# A nanobody against the helical face of a DUF3572 protein

The surface this nanobody covers, on a DUF3572 domain-containing protein from Alphaproteobacteria, is built mostly of helices. Leucine, isoleucine, alanine and proline form a nonpolar strip, with acidic and basic side chains around it.

Target sequence: MDREKAEITALRALAYLAGNEKNLDRMMRETGIDPRDLATTGDSGEILAGILDFLLGHEDMLIDFCEHEKMDALTPARARRLLPGAPMEDY

Starting nanobody: QLQLVESGGGLVQAGGSLRLSCTASGSTLLMGWFRQGPGKEREFVAYIIVEGGKTYYADSVKGRFTISRDNAKNTLYLQMNSLKSEDTAVYYCAAIPLSPSYSLVWGKGTRVTVSS

Numbering is sequential along each chain and follows no antibody scheme. The site runs along the target's first helix from Glu4 to Gly19, continues through Glu21 and Leu24, and includes the stretch from Asp34 to Ala39. All structures and outcomes here are computed, so each verdict rests on a prediction and not on an experiment. Each design makes one replacement in the baseline, meaning the best sequence up to that point.

## The nonpolar strip and the rim near target Glu21

The first design has asparagine in place of binder Leu30, which rests against target Leu11. Upon this replacement, the complex is predicted to form far less readily. The variant settles into no reliable pose, so its contacts are unknown. A small polar amide is probably a poor partner for this nonpolar patch.

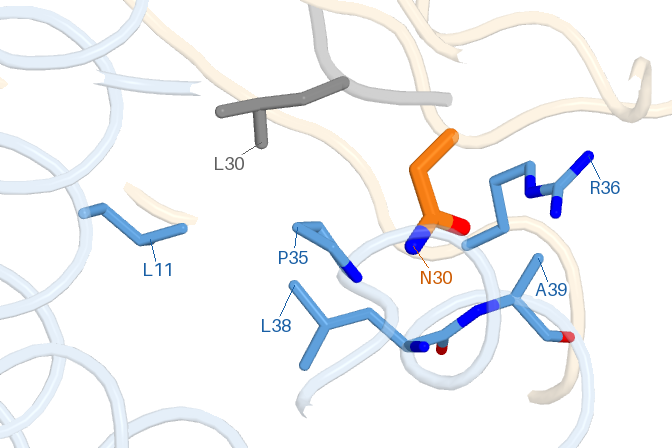
Asparagine (orange) in place of binder Leu30 (gray), with target Leu11, Pro35, Arg36, Leu38 and Ala39 in blue. Here and below, any dashes link polar atoms that lie close in one sampled model; the text goes by what most predictions agree on, which may be fewer bonds.

Proline goes in place of Ser101, a residue of the binder's CDR3 loop that only grazes target Leu24. The predicted grip on the target tightens, and this design becomes the baseline. Pro101 lies against target Glu21, while binder Tyr47 picks up target Arg12 and binder Leu98 leaves target Arg36. Proline restricts the backbone and may hold the loop in a shape that suits the site.

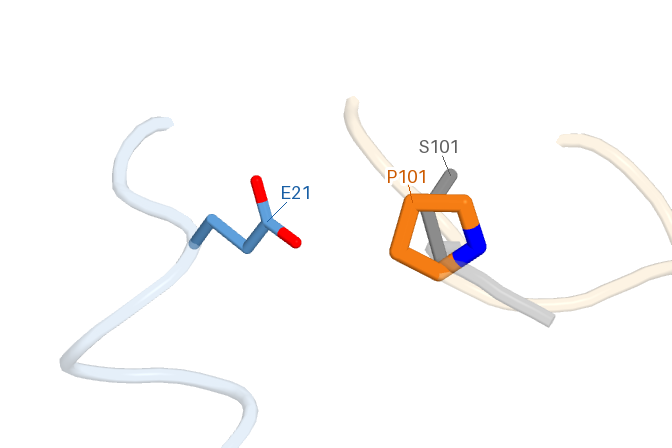
Proline in place of binder Ser101, beside target Glu21.

Next comes glycine in place of binder Tyr102, which lies against target Met28 and Pro35 and hydrogen-bonds to Asp34 and Arg36. Introduced into the baseline, it produces a large loss in predicted binding. Gly102 merely brushes target Ala18 and Leu24. Binder Pro101 now reaches target Arg36, and binder Ser103 bonds to the backbone of target Ala18, but these contacts apparently cannot make up for the missing ring and hydroxyl.

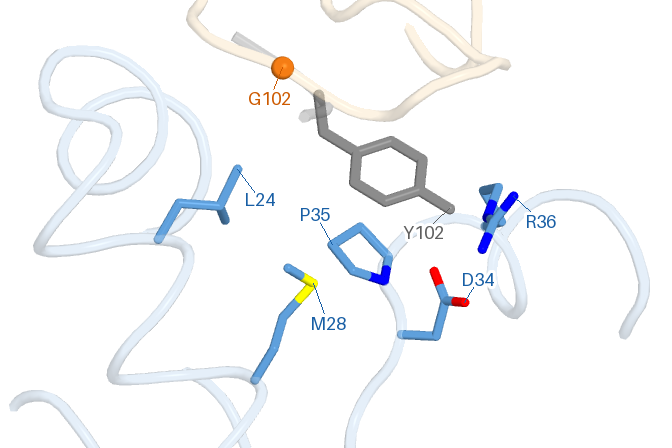
Glycine in place of binder Tyr102, with target Leu24, Met28, Asp34, Pro35 and Arg36.

## Along the target's first helix

The binder is altered by leucine in place of Tyr56, which hydrogen-bonds to target Glu7 and covers Glu7, Ile8 and Leu11. Its modelled grip is thereby greatly loosened. Leu56 still meets Glu7 and Leu11 but loses Ile8 and the hydrogen bond, and binder Tyr47 parts from target Arg12. This border between charged and nonpolar surface seems to need more than hydrocarbon alone.

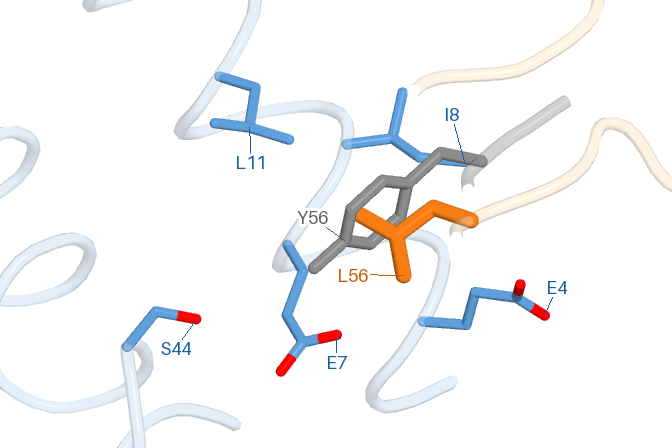
Leucine in place of binder Tyr56, with target Glu4, Glu7, Ile8, Leu11 and Ser44.

Another design puts proline in place of binder Leu104, which touches target Ala18 and shares a backbone-to-backbone hydrogen bond with it. With this replacement, the complex is predicted to form far more readily, and Pro104 joins Pro101 in the baseline. The hydrogen bond is gone, but the ring sits against target Ala18 and Gly19. Elsewhere, the backbone of binder Tyr57 bonds to target Glu4, binder Ile96 shifts from target Ala18 to Ala15, and binder Tyr102 leaves target Met28. A stiffer loop fitting closely over small residues at the helix end plausibly outweighs the lost bond.

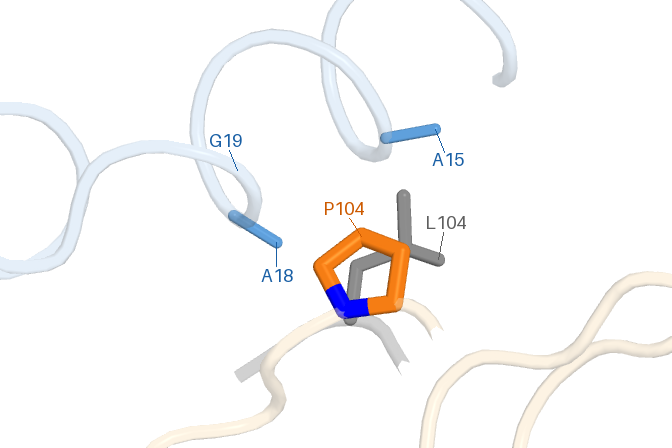
Proline in place of binder Leu104, near target Ala15, Ala18 and Gly19.

Phenylalanine takes the place of binder Ile96, which contacts target Leu14 and Ala15. The computed grip of this variant loosens sharply. Phe96 touches target Leu14 and Ala18, and binder Ser103 bonds to the Ala18 backbone, but binder Pro101 and Pro104 lose target Glu21 and Gly19, respectively. The larger ring may be levering CDR3 out of its seat.

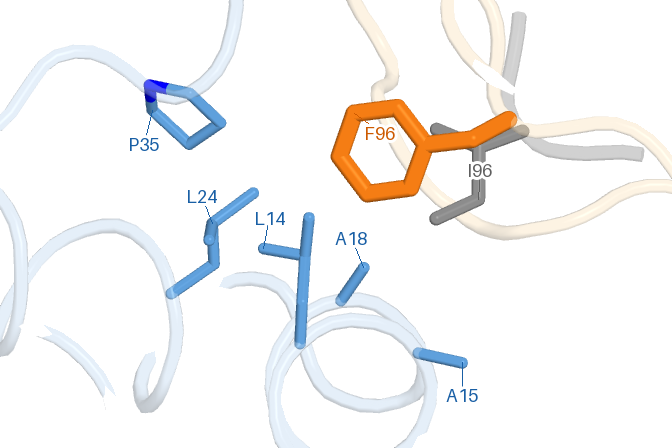
Phenylalanine in place of binder Ile96, among target Leu14, Ala15, Ala18, Leu24 and Pro35.

The next design has alanine in place of binder Tyr47, whose ring lies on target Leu11 and Arg12. It produces essentially no net change in predicted binding, and the baseline keeps tyrosine. Ala47 makes no consistent contact with the target, which suggests that the ring's contacts add little overall.

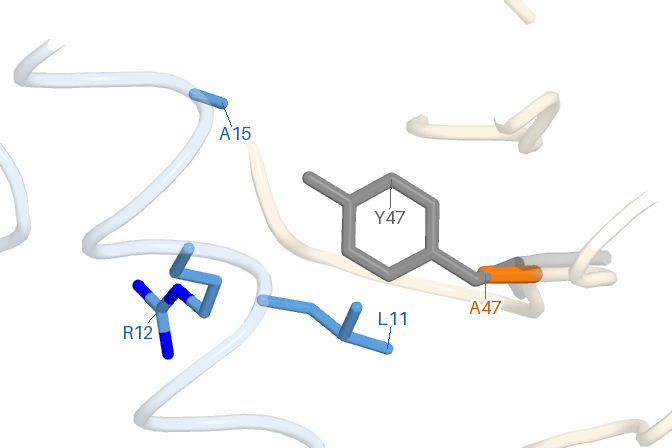
Alanine in place of binder Tyr47, with target Leu11, Arg12 and Ala15.

## The patch around target Leu11 and Leu38

The binder receives valine in place of Leu29, a CDR1 residue that leans on target Pro35. Its predicted grip is loosened as a result. Val29 keeps Pro35 and adds target Leu38, so the contacts do not explain the decline. Valine branches next to the backbone, which might suit this loop less well.

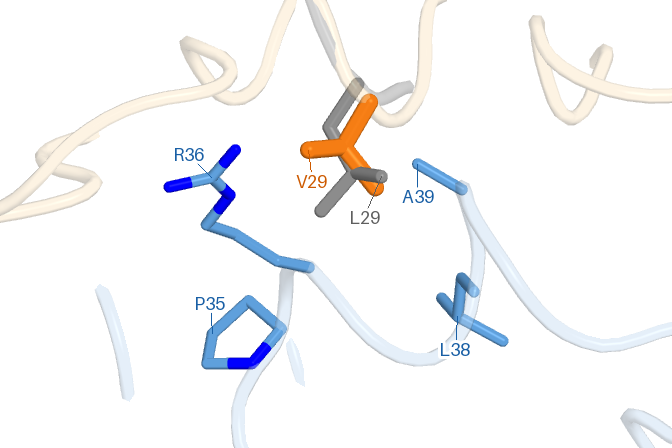
Valine in place of binder Leu29, with target Pro35, Arg36, Leu38 and Ala39.

Valine is also tried in place of binder Ile49, which skims target Leu11 and Leu38. The complex is expected to form about as readily, and the baseline stands. Val49 retains only a faint touch on Leu38. With so little contact at stake, the missing methyl group probably matters little.

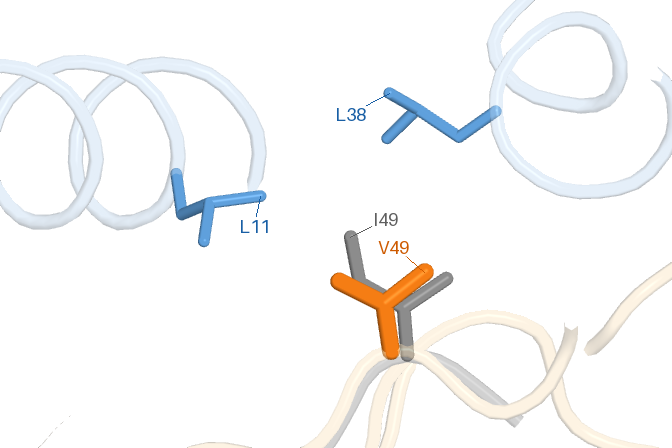
Valine in place of binder Ile49, near target Leu11 and Leu38.

Tyrosine goes in place of binder Leu30, the neighbor of target Leu11. The modelled grip neither tightens nor loosens appreciably, so leucine stays. Tyr30 lies against target Leu11, Leu14 and Leu38 and hydrogen-bonds to the backbone of Leu11 and Ala15, while binder Ile96 loses Leu14. That trade may cancel the benefit of the new contacts. Taken with the asparagine design, this suggests that the position needs nonpolar bulk but accepts different shapes.

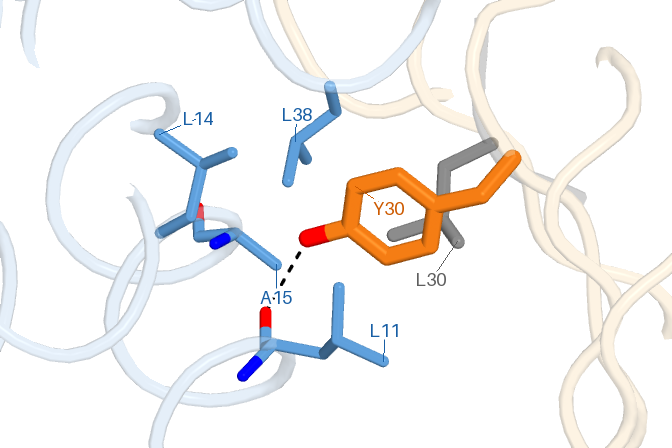
Tyrosine in place of binder Leu30, with target Leu11, Leu14, Ala15 and Leu38.

## The flanks and charged edges of the site

Glycine in place of binder Tyr102 is tried again, now with Pro104 present. In this baseline the tyrosine contacts target Leu24, Pro35 and Arg36 and hydrogen-bonds to Asp34. The replacement produces a steep loss in computed binding, leaving Gly102 just within reach of target Ala18. Binder Pro101 trades target Glu21 for Arg36, and binder Pro104 loses target Gly19. Binder Ile49 gains target Leu38, and binder Ser103 makes a backbone bond with target Ala18. Even with the added proline, the loop appears to rely on tyrosine as an anchor.

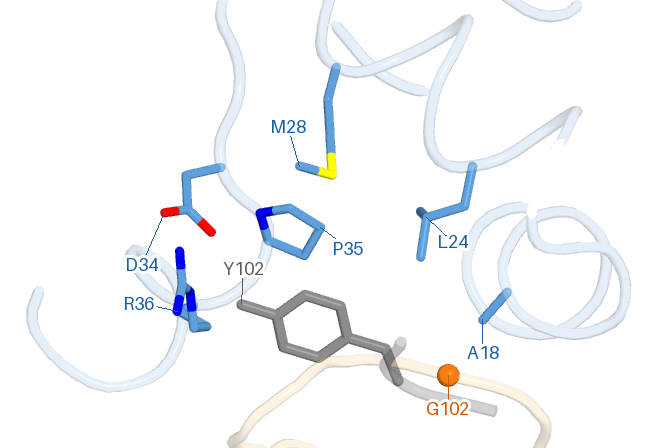
Glycine in place of binder Tyr102, with target Ala18, Leu24, Met28, Asp34, Pro35 and Arg36.

The binder is altered by isoleucine in place of Tyr47, which covers target Leu11 and Arg12. Its predicted grip is thereby loosened. Ile47 keeps only Leu11, binder Tyr57 loses its bond to target Glu4, and binder Ile96 leaves target Leu14. Since alanine is tolerated here, losing the ring is an unlikely cause. More probably, the branched side chain disturbs how nearby residues sit.

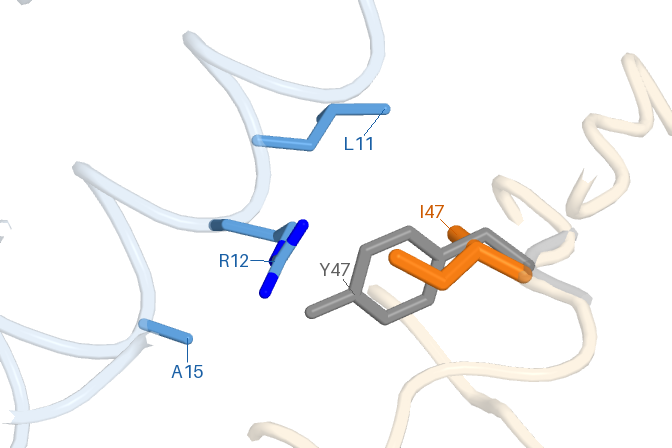
Isoleucine in place of binder Tyr47, with target Leu11, Arg12 and Ala15.

Histidine takes the place of binder Tyr56, which spans target Glu7, Ile8 and Leu11 and hydrogen-bonds to Glu7. Upon this replacement, the complex is predicted to form much less readily. No dependable pose emerges from which to read contacts. As leucine also fares badly, the position likely depends on tyrosine's combination of a broad ring and a far-reaching hydroxyl.

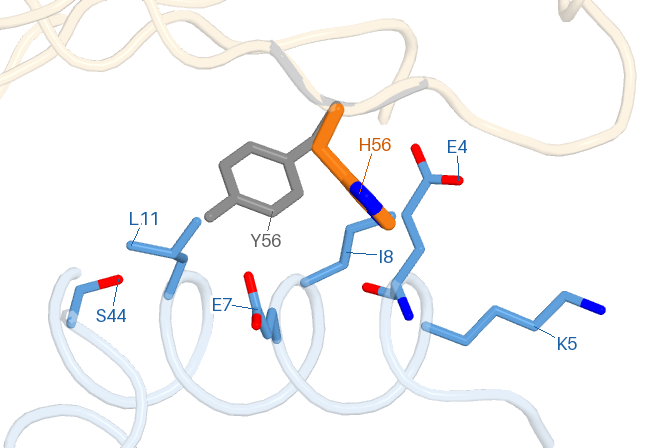
Histidine in place of binder Tyr56, laid onto the earlier design's pose, with target Glu4, Lys5, Glu7, Ile8, Leu11 and Ser44.

Valine goes in place of binder Tyr102, the partner of target Leu24, Asp34, Pro35 and Arg36. The variant's computed grip loosens greatly. Val102 reaches only Leu24, and binder Pro101 comes away from target Glu21. Like glycine, a short nonpolar side chain seems unable to bridge to the target segment around Pro35.

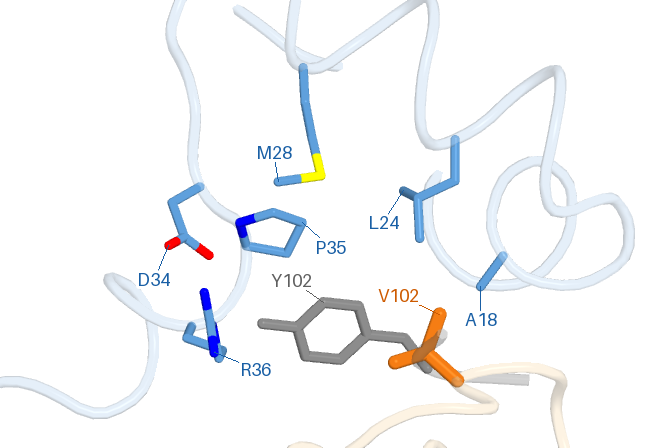
Valine in place of binder Tyr102, with target Ala18, Leu24, Met28, Asp34, Pro35 and Arg36.

Aspartate in place of binder Glu51 shortens a side chain that rests on target Ala39. Introduced into the baseline, it leaves predicted binding about the same and is not carried forward. Asp51 keeps both the charge and the Ala39 contact, so the extra length appears unimportant.

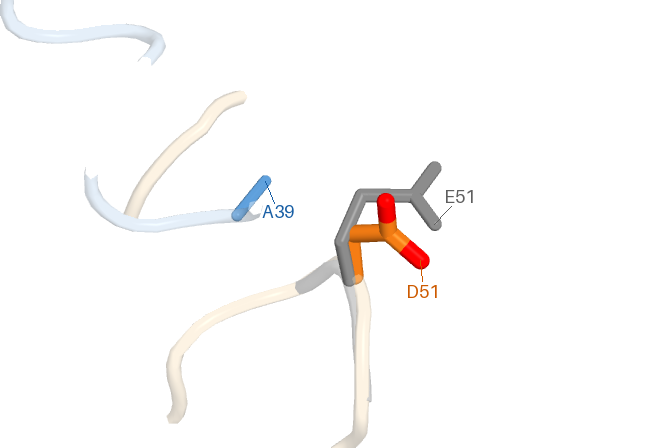
Aspartate in place of binder Glu51, beside target Ala39.

The binder is given arginine in place of Pro101, which sits against target Glu21. Its modelled grip is thereby loosened. Arg101 still touches Glu21 and adds a salt bridge to it, so the contacts alone do not account for the result. Proline outranks both serine and arginine, suggesting that backbone restraint is worth more here than a charge pair that must compete with water.

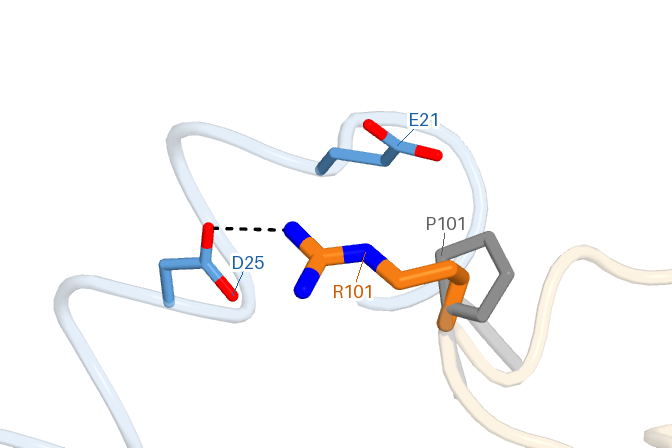
Arginine in place of binder Pro101, with target Glu21 and Asp25.

## The interface as a whole

The best design carries proline in place of both Ser101 and Leu104. Its predicted binding is far better than that of the starting nanobody, and its interface is modelled with confidence.

Best sequence: QLQLVESGGGLVQAGGSLRLSCTASGSTLLMGWFRQGPGKEREFVAYIIVEGGKTYYADSVKGRFTISRDNAKNTLYLQMNSLKSEDTAVYYCAAIPLSPPYSPVWGKGTRVTVSS

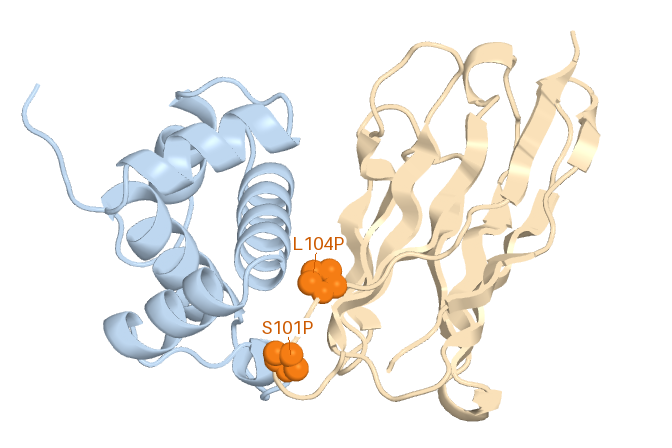
The whole final complex, with the target in pale blue, the binder in pale orange, and the changed side chains, Pro101 and Pro104, as orange spheres.

The predictions favor a binder that covers the nonpolar strip and sets a tyrosine on either flank: Tyr56 against target Glu7, Ile8 and Leu11, and Tyr102 between target Leu24 and the segment from Asp34 to Arg36. In the binder's CDR3 they favor proline at 101 and especially at 104, with isoleucine over phenylalanine at 96. Position 30 does well with leucine or tyrosine, and position 29 prefers leucine to valine. Binder Lys54, Asp59 and Lys62 form modelled salt bridges with target Glu7, Lys5 and Glu4, respectively, though no design tests their worth.

There is latitude in the binder for alanine at 47, valine at 49 and aspartate at 51. The predictions argue against smaller side chains at 56 or 102, a small polar residue at 30, a bulky ring at 96, isoleucine at 47, and giving up Pro101 for a salt bridge.